# Mutating a nanobody against a DUF3140 domain-containing protein

The starting design was a 125-residue nanobody set against a largely helical face of a DUF3140 domain-containing protein. All structures and binding outcomes here were predicted by computation, not measured in an assay.

Target: MVREKRLDPEVEVLWEDFHAEVNVPSEQLRQWLLTRGSGEEAFGPNPDLNLPEPGRQILAVLRKRKVDLTPEDIEVMRDAIEQIRTLTAARPQRGNADDEWRHSLLDLGHDPLAER

Starting design: EVQLLESGGGEVQPGGSLRLSCAASGFTVRDSLLSWYRQAPGKQREWVSTIDVIGATKYAESVKGRFTISRDNAKNTLYLQMSSLRAEDTAVYYCAKIEIGEDEEDGKFYMSPYWGQGTLVTVKP

Predicted complex (target, then binder):
């Protein structure tokens, strides 16, 4: 079977799943990632504004057209989906643990409060 | 045009409380990354607190538990509720709208703050 590069049916499903799970708009995700560390590190006199992984890779994929995906991008999408689904399935029993759990998902571009 | 106008400063005794306000125009508080900074005489401007577009809040360790940042989207206004004030809290307090940009040449990220004019808080000895 001969298939066109970057139009593999498995990649089509992966692309759709990725954009369904990563539901934080790119600009909001970028701001979250750049400011997620200690406030003094982000907002002090010499800010260290770096995008932590895997968020940086996720943002890079969000900026691409489907036809421009590389094998590395495909792995980024797979890993993000798996991590989001794992964290979602491990939702803590109510209480203040939600802040840490929600923050872990936001690091991956998923806001569990945005969809429901 | 982005404008920020702080108010609510004044003199208080140690242990007292003040609420600072920052009226915004030219942009929507709801959609913005907003911070309070302060500058004591002879010192560098220092970060106090931030509220982000998703509503998450952060505080400098020196004010954690004593200060609360909040916003009122209907009034387009940012607040800083200060309590248990101490002499070291004496400073000019600035609100800021923070934009994060990317330099096209090197891909580095920069903060571009828009500052208000400040409001003086004096905690008497």
């Amino acid at each position: 079977m001969v298939r066109e590069k970057r139009l593999d049916p498995e990649v089509e499903v992966l692309w759709e799943d990725f954009h369904a799970e990563v539901n934080v708009p790119s600009e909001q995700l970028r701001q979250w990632l750049l400011t997620r560390g200690s406030g003094e590190e982000a907002f002090g006199p010499n800010p260290d504004l770096n995008l932590p992984e895997p968020g940086r890779q996720i943002l890079a994929v969000l900026r691409k057209r489907k036809v421009d995906l590389t094998p590395e991008d495909i792995e980024v999408m797979r890993d993000a989906i798996e991590q989001i689904r794992t964290l979602t399935a491990a939702r803590p029993q109510r209480g203040n643990a939600d802040d840490e759990w929600r923050h872990s998902l936001l690091d991956l571009g998923h806001d569990p409060l945005a969809e429901r | 045009e982005v404008q920020l106008l702080e108010s609510g400063g004044g003199e208080v005794q140690p242990g007292g409380s003040l609420r600072l306000s920052c009226a915004a125009s030219g942009f929507t508080v709801r959609d913005s990354l907003l911070s309070w900074y302060r500058q004591a005489p002879g010192k560098q401007r220092e970060w106090v607190s931030t509220i982000d577009v998703i509503g998450a809040t952060k505080y400098a360790e020196s004010v954690k538990g004593r200060f609360t940042i909040s916003r009122d989207n209907a009034k387009n206004t940012l607040y800083l509720q200060m309590s248990s004030l101490r002499a070291e809290d004496t400073a000019v307090y600035y609100c800021a709208k923070i934009e994060i940009g990317e330099d096209e040449e090197d891909g580095k990220f920069y903060m571009s703050p828009y500052w208000g004019q400040g409001t003086l808080v004096t905690v008497k000895p």

Numbering is sequential along each chain. The binder's L33, Y37, W47, T50 and M111 gathered around target F43. CDR2 lay against target Q28, W32, T35, R36 and L106, while CDR3 covered target R30, L34, L49 and L51. Each mutant was made from the parent, the best design at that point.

## S35->Y, F109->W and Y110->F

Binder F109 rested on target R30, L34, L49 and L51, while S35 grazed target F43 and Y110 grazed target L49. Predicted binding was far weaker than the parent's, and the mutant was dropped. No reliable pose emerged. Added bulk may have crowded the interface, but no single mutation could be blamed.

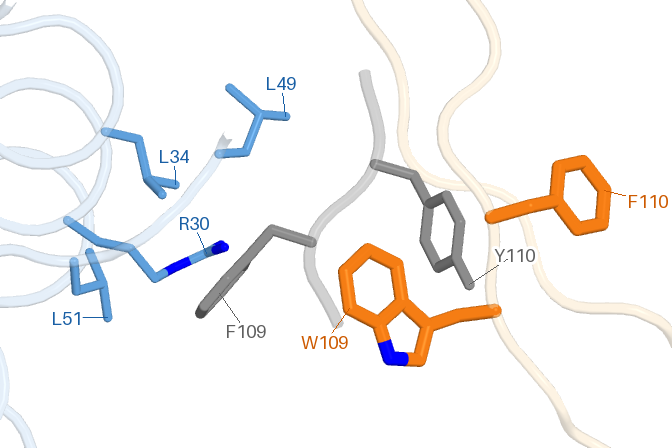
F109->W and Y110->F laid onto the parent's pose, with old side chains gray, new ones orange, and target R30, L34, L49 and L51 blue. Here and below, any dashes link polar atoms that lie close in one sampled model; the text follows the consensus of the predictions, so the two can differ.

## K58->Y

In CDR2, K58 hydrogen-bonded to the target's T35 backbone and touched its R36. The mutant was predicted to bind about as well as the parent, which was retained. Y58 met target T35 and E40. Binder K64 gained a salt bridge to target E40 while M111 lost target L49, changes that may have offset each other.

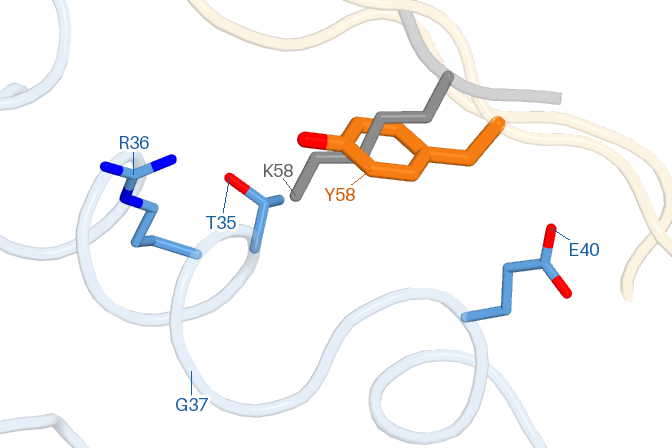
K58->Y beside target T35, R36, G37 and E40.

## I100->V

CDR3's I100 leaned on target L34. Introducing valine left predicted affinity essentially unchanged, so isoleucine stayed. V100 still reached target L34, suggesting that the missing methyl group mattered little.

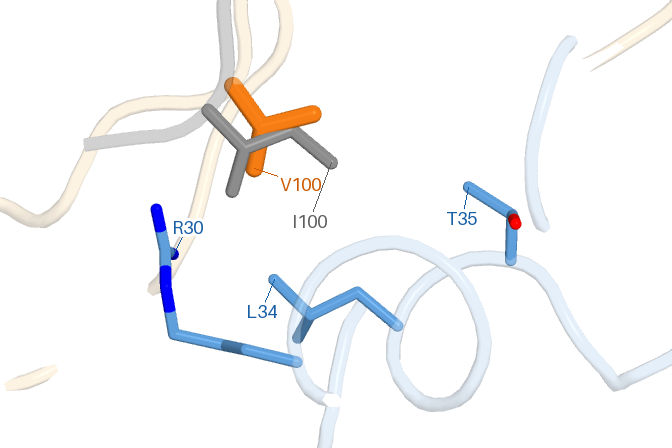
I100->V near target R30, L34 and T35.

## I100->P

The same isoleucine, against target L34, became proline. The mutant showed greatly reduced predicted binding and was discarded. It could not be placed with confidence. Proline restricts the backbone and removes an amide hydrogen, which may have distorted CDR3.

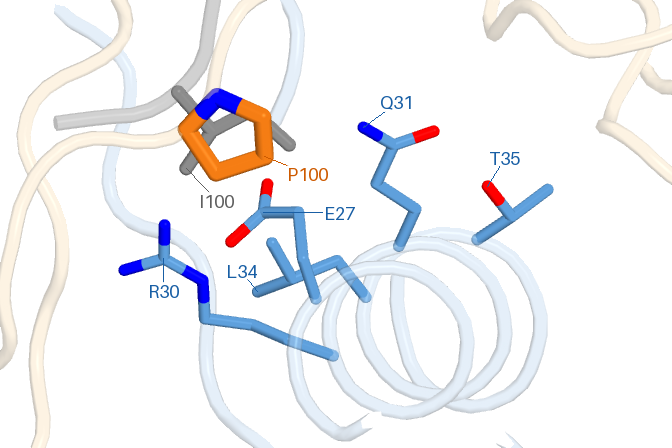
I100->P with target E27, R30, Q31, L34 and T35.

## D52->G

CDR2's D52 only brushed target W32. The mutation was predicted to be a wash and was not kept. G52 made no lasting target contact, so the aspartate had probably contributed little.

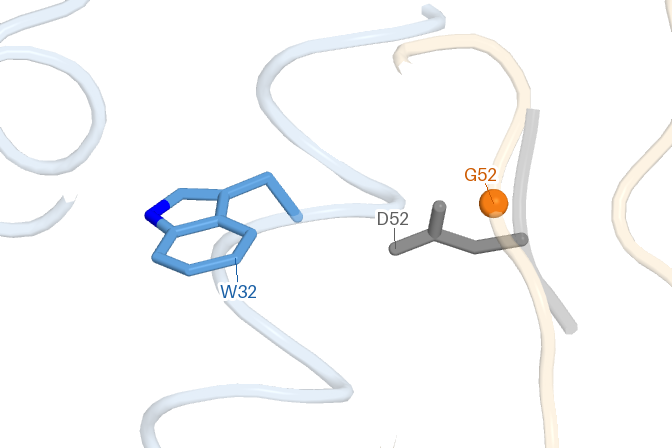
D52->G beside target W32.

## I54->P

Binder I54 lay against target W32 and L106. The computed effect on binding was strongly unfavorable, and the parent stood. No dependable pose was found, perhaps because CDR2 could not hold its shape around a proline.

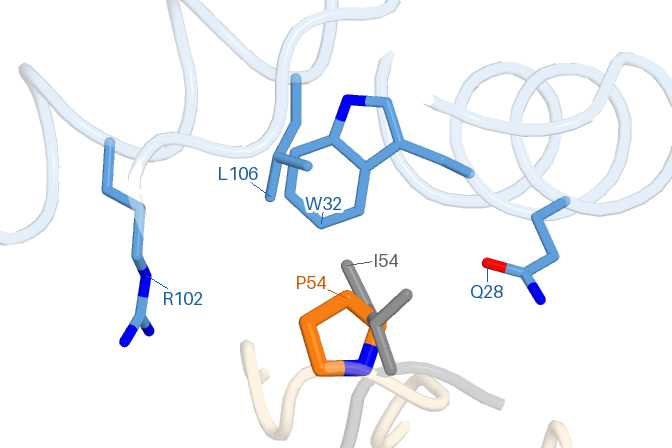
I54->P among target Q28, W32, R102 and L106.

## I54->T, F109->D and S112->E

Binder I54 touched target W32 and L106, F109 covered target R30, L34, L49 and L51, and S112 had no stable partner. Predicted binding was on par with the parent's, and none of the mutations was kept.

T54 retained target L106, and its backbone hydrogen-bonded to target R102. D109 formed a salt bridge with target R30 and still met L34 and L49, while E112 stayed free. The polar contacts may have compensated for lost hydrophobic packing.

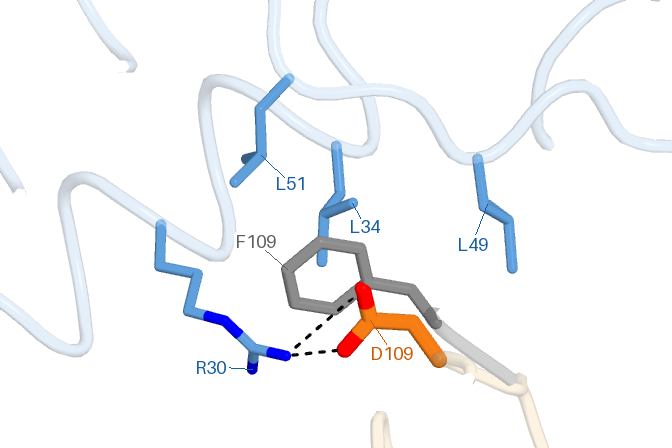
F109->D with target R30, L34, L49 and L51.

## K58->A, G101->V and F109->L

Binder K58 contacted target T35 and R36, G101 skimmed target R30, and F109 sat on that arginine and the nearby leucines. The mutant was predicted to bind far worse than the parent and was set aside. Without a trustworthy pose, contacts could not explain the loss or assign it to one mutation.

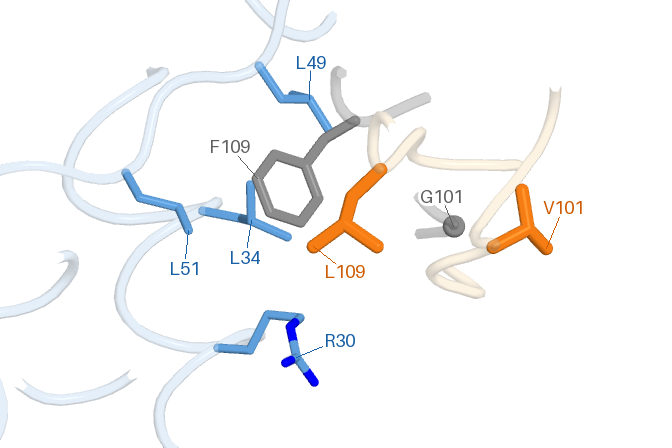
F109->L and G101->V near target R30, L34, L49 and L51.

## D52->Y

Binder D52, in marginal contact with target W32, became tyrosine. This greatly increased predicted affinity, and the mutant became the parent.

Y52 packed against target Q31, W32, T35 and F43 and hydrogen-bonded to T35. Binder Y37 gained packing against target F43, I54 reached target Q28, and the V53 backbone bonded to target Q31, although I100 lost target L34. The ring probably filled space that aspartate and glycine had left empty, with a hydroxyl suited to the neighboring threonine.

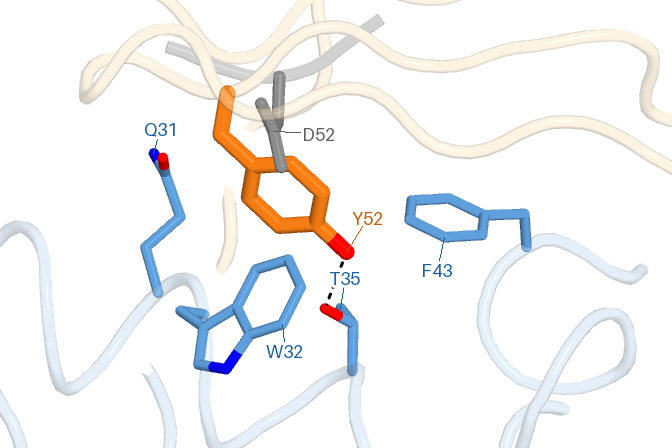
D52->Y with target Q31, W32, T35 and F43.

## S35->F

Binder S35 lightly touched target F43. The mutant showed reduced predicted binding, so serine remained. F35 merely grazed target T35. Binder Y37 lost its hydrogen bond to the target's F43 backbone, and W47 shifted from target E40 and F43 to G37 and S38. Although I100 regained target L34, the bulky ring seemed to disturb the framework's grip.

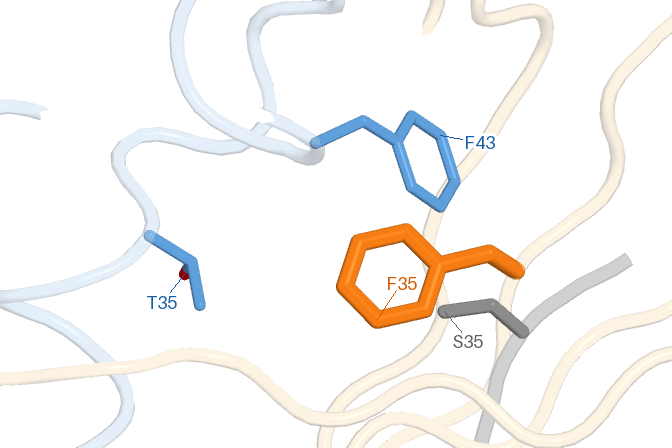
Binder S35->F near target T35 and F43.

## Y52->A

Binder Y52 spanned target Q31, W32, T35 and F43. Alanine was predicted to be a large setback and was rejected. A52 barely reached target W32 and T35, and the hydrogen bond was gone. Binder K58 regained target R36, apparently too little to replace the tyrosine's contacts.

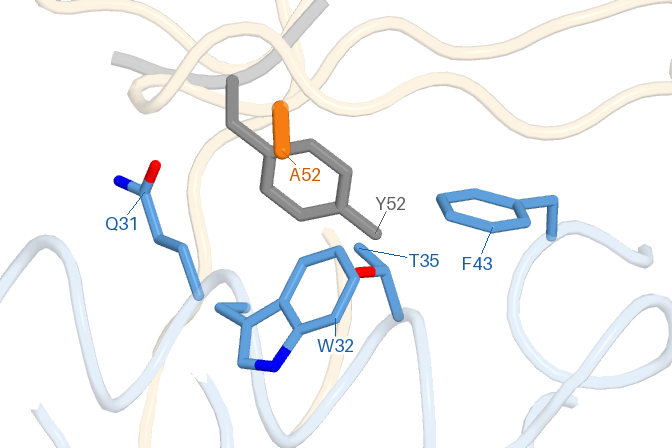
Y52->A with target Q31, W32, T35 and F43.

## S35->F, Y52->R and G55->D

Binder Y52 contacted target Q31, W32, T35 and F43, while S35 and G55 brushed target F43 and R102, respectively. The modelled effect on binding was highly unfavorable, leaving the parent in place. No convincing pose resulted. Both S35->F and removal of Y52 had already hurt separately, so they plausibly contributed, while the role of G55->D remained unknown.

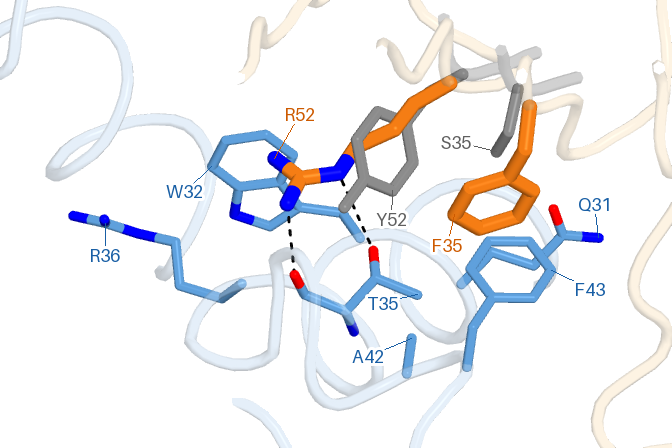
Y52->R and S35->F among target Q31, W32, T35, R36, A42 and F43.

## K58->Y, D106->T and F109->N

In this parent, K58 touched target W32 and bonded to the T35 backbone, F109 met target L34 and L49, and D106 had no persistent contact. Predicted binding was stronger than the parent's, and all three mutations were carried forward.

Y58 lay against target R36, G39 and F43 and hydrogen-bonded to the E40 backbone. N109 kept both leucines and hydrogen-bonded to target R30, while T106 remained unengaged. Binder L33, Y52 and V53 lost target Q31, and E61 came near the like-charged target E40. The new hydrogen bonds may have helped, but K58->Y alone had been neutral in the starting design, and credit could not be assigned.

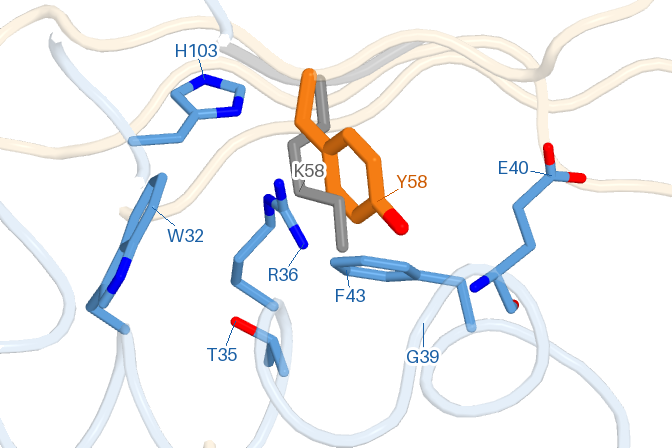
K58->Y with target W32, T35, R36, G39, E40, F43 and H103.

## N109->D

Binder N109 hydrogen-bonded to target R30 and touched its L34 and L49. The mutant and parent were predicted to bind about equally well, so asparagine stayed. D109 kept the leucines and formed a salt bridge with target R30, and M111 regained target L49. The cost of desolvating a charge may have cancelled these gains.

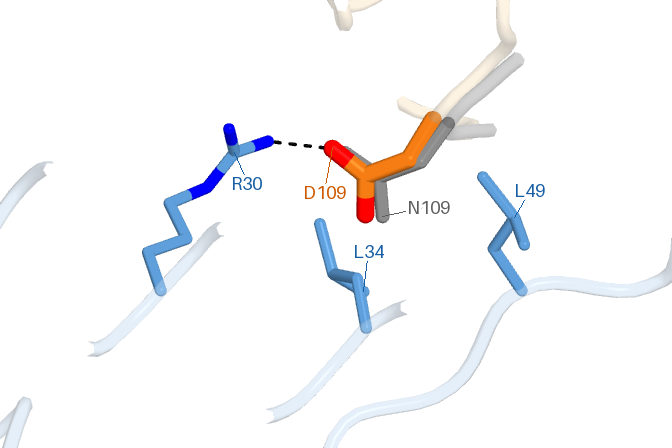
N109->D beside target R30, L34 and L49.

## I100->D

Binder I100 now rested on target Q31. Introducing aspartate sharply decreased predicted affinity, and the mutant was dropped. D100 formed a salt bridge with target R30 and a hydrogen bond with target Q31, but sat near target E27. Despite some added contacts elsewhere, binder I54 lost its bond to target R102, and Y58 lost target G39 and its bond to the E40 backbone. Charge repulsion and these losses probably outweighed the gains.

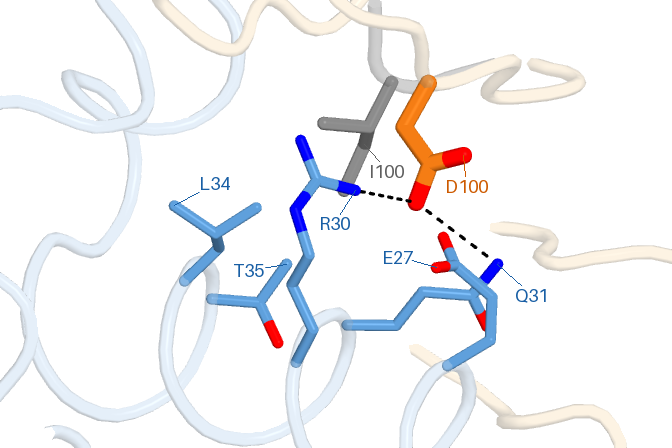
I100->D among target E27, R30, Q31, L34 and T35.

## The best design: D52->Y, K58->Y, D106->T and F109->N

The design carrying these four mutations was predicted to bind far better than the start, with a confidently modelled interface.

Final design: EVQLLESGGGEVQPGGSLRLSCAASGFTVRDSLLSWYRQAPGKQREWVSTIYVIGATYYAESVKGRFTISRDNAKNTLYLQMSSLRAEDTAVYYCAKIEIGEDEETGKNYMSPYWGQGTLVTVKP

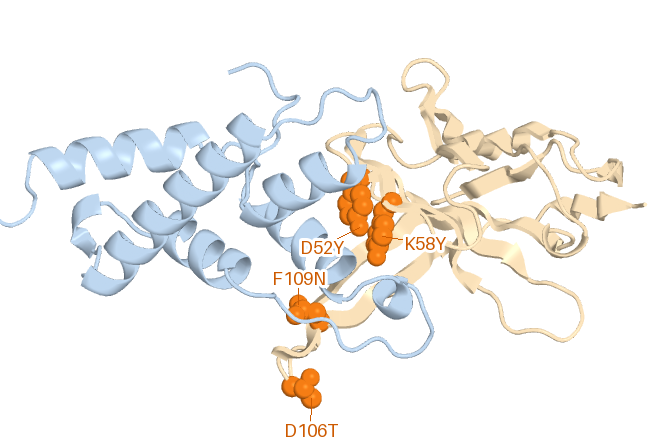
The final complex, with the target pale blue, the binder pale orange and side chains that differ from the start as orange spheres.

## What this target wants from a binder

The predictions most clearly favored tyrosine at binder position 52, with its ring against target W32 and a hydrogen bond to target T35. Binder Y37, W47, T50 and M111 surrounded target F43, though none was mutated. Tyrosine at 58 joined them, but was favored only in combination with other mutations.

In CDR3, the predictions favored a branched hydrophobic residue at 100, either isoleucine or valine. Position 109 did not need a ring, since asparagine or aspartate could engage target R30 while touching its L34 and L49. They argued against proline at binder 54 or 100, aspartate at 100, small residues at 52, and an aromatic ring in place of binder S35.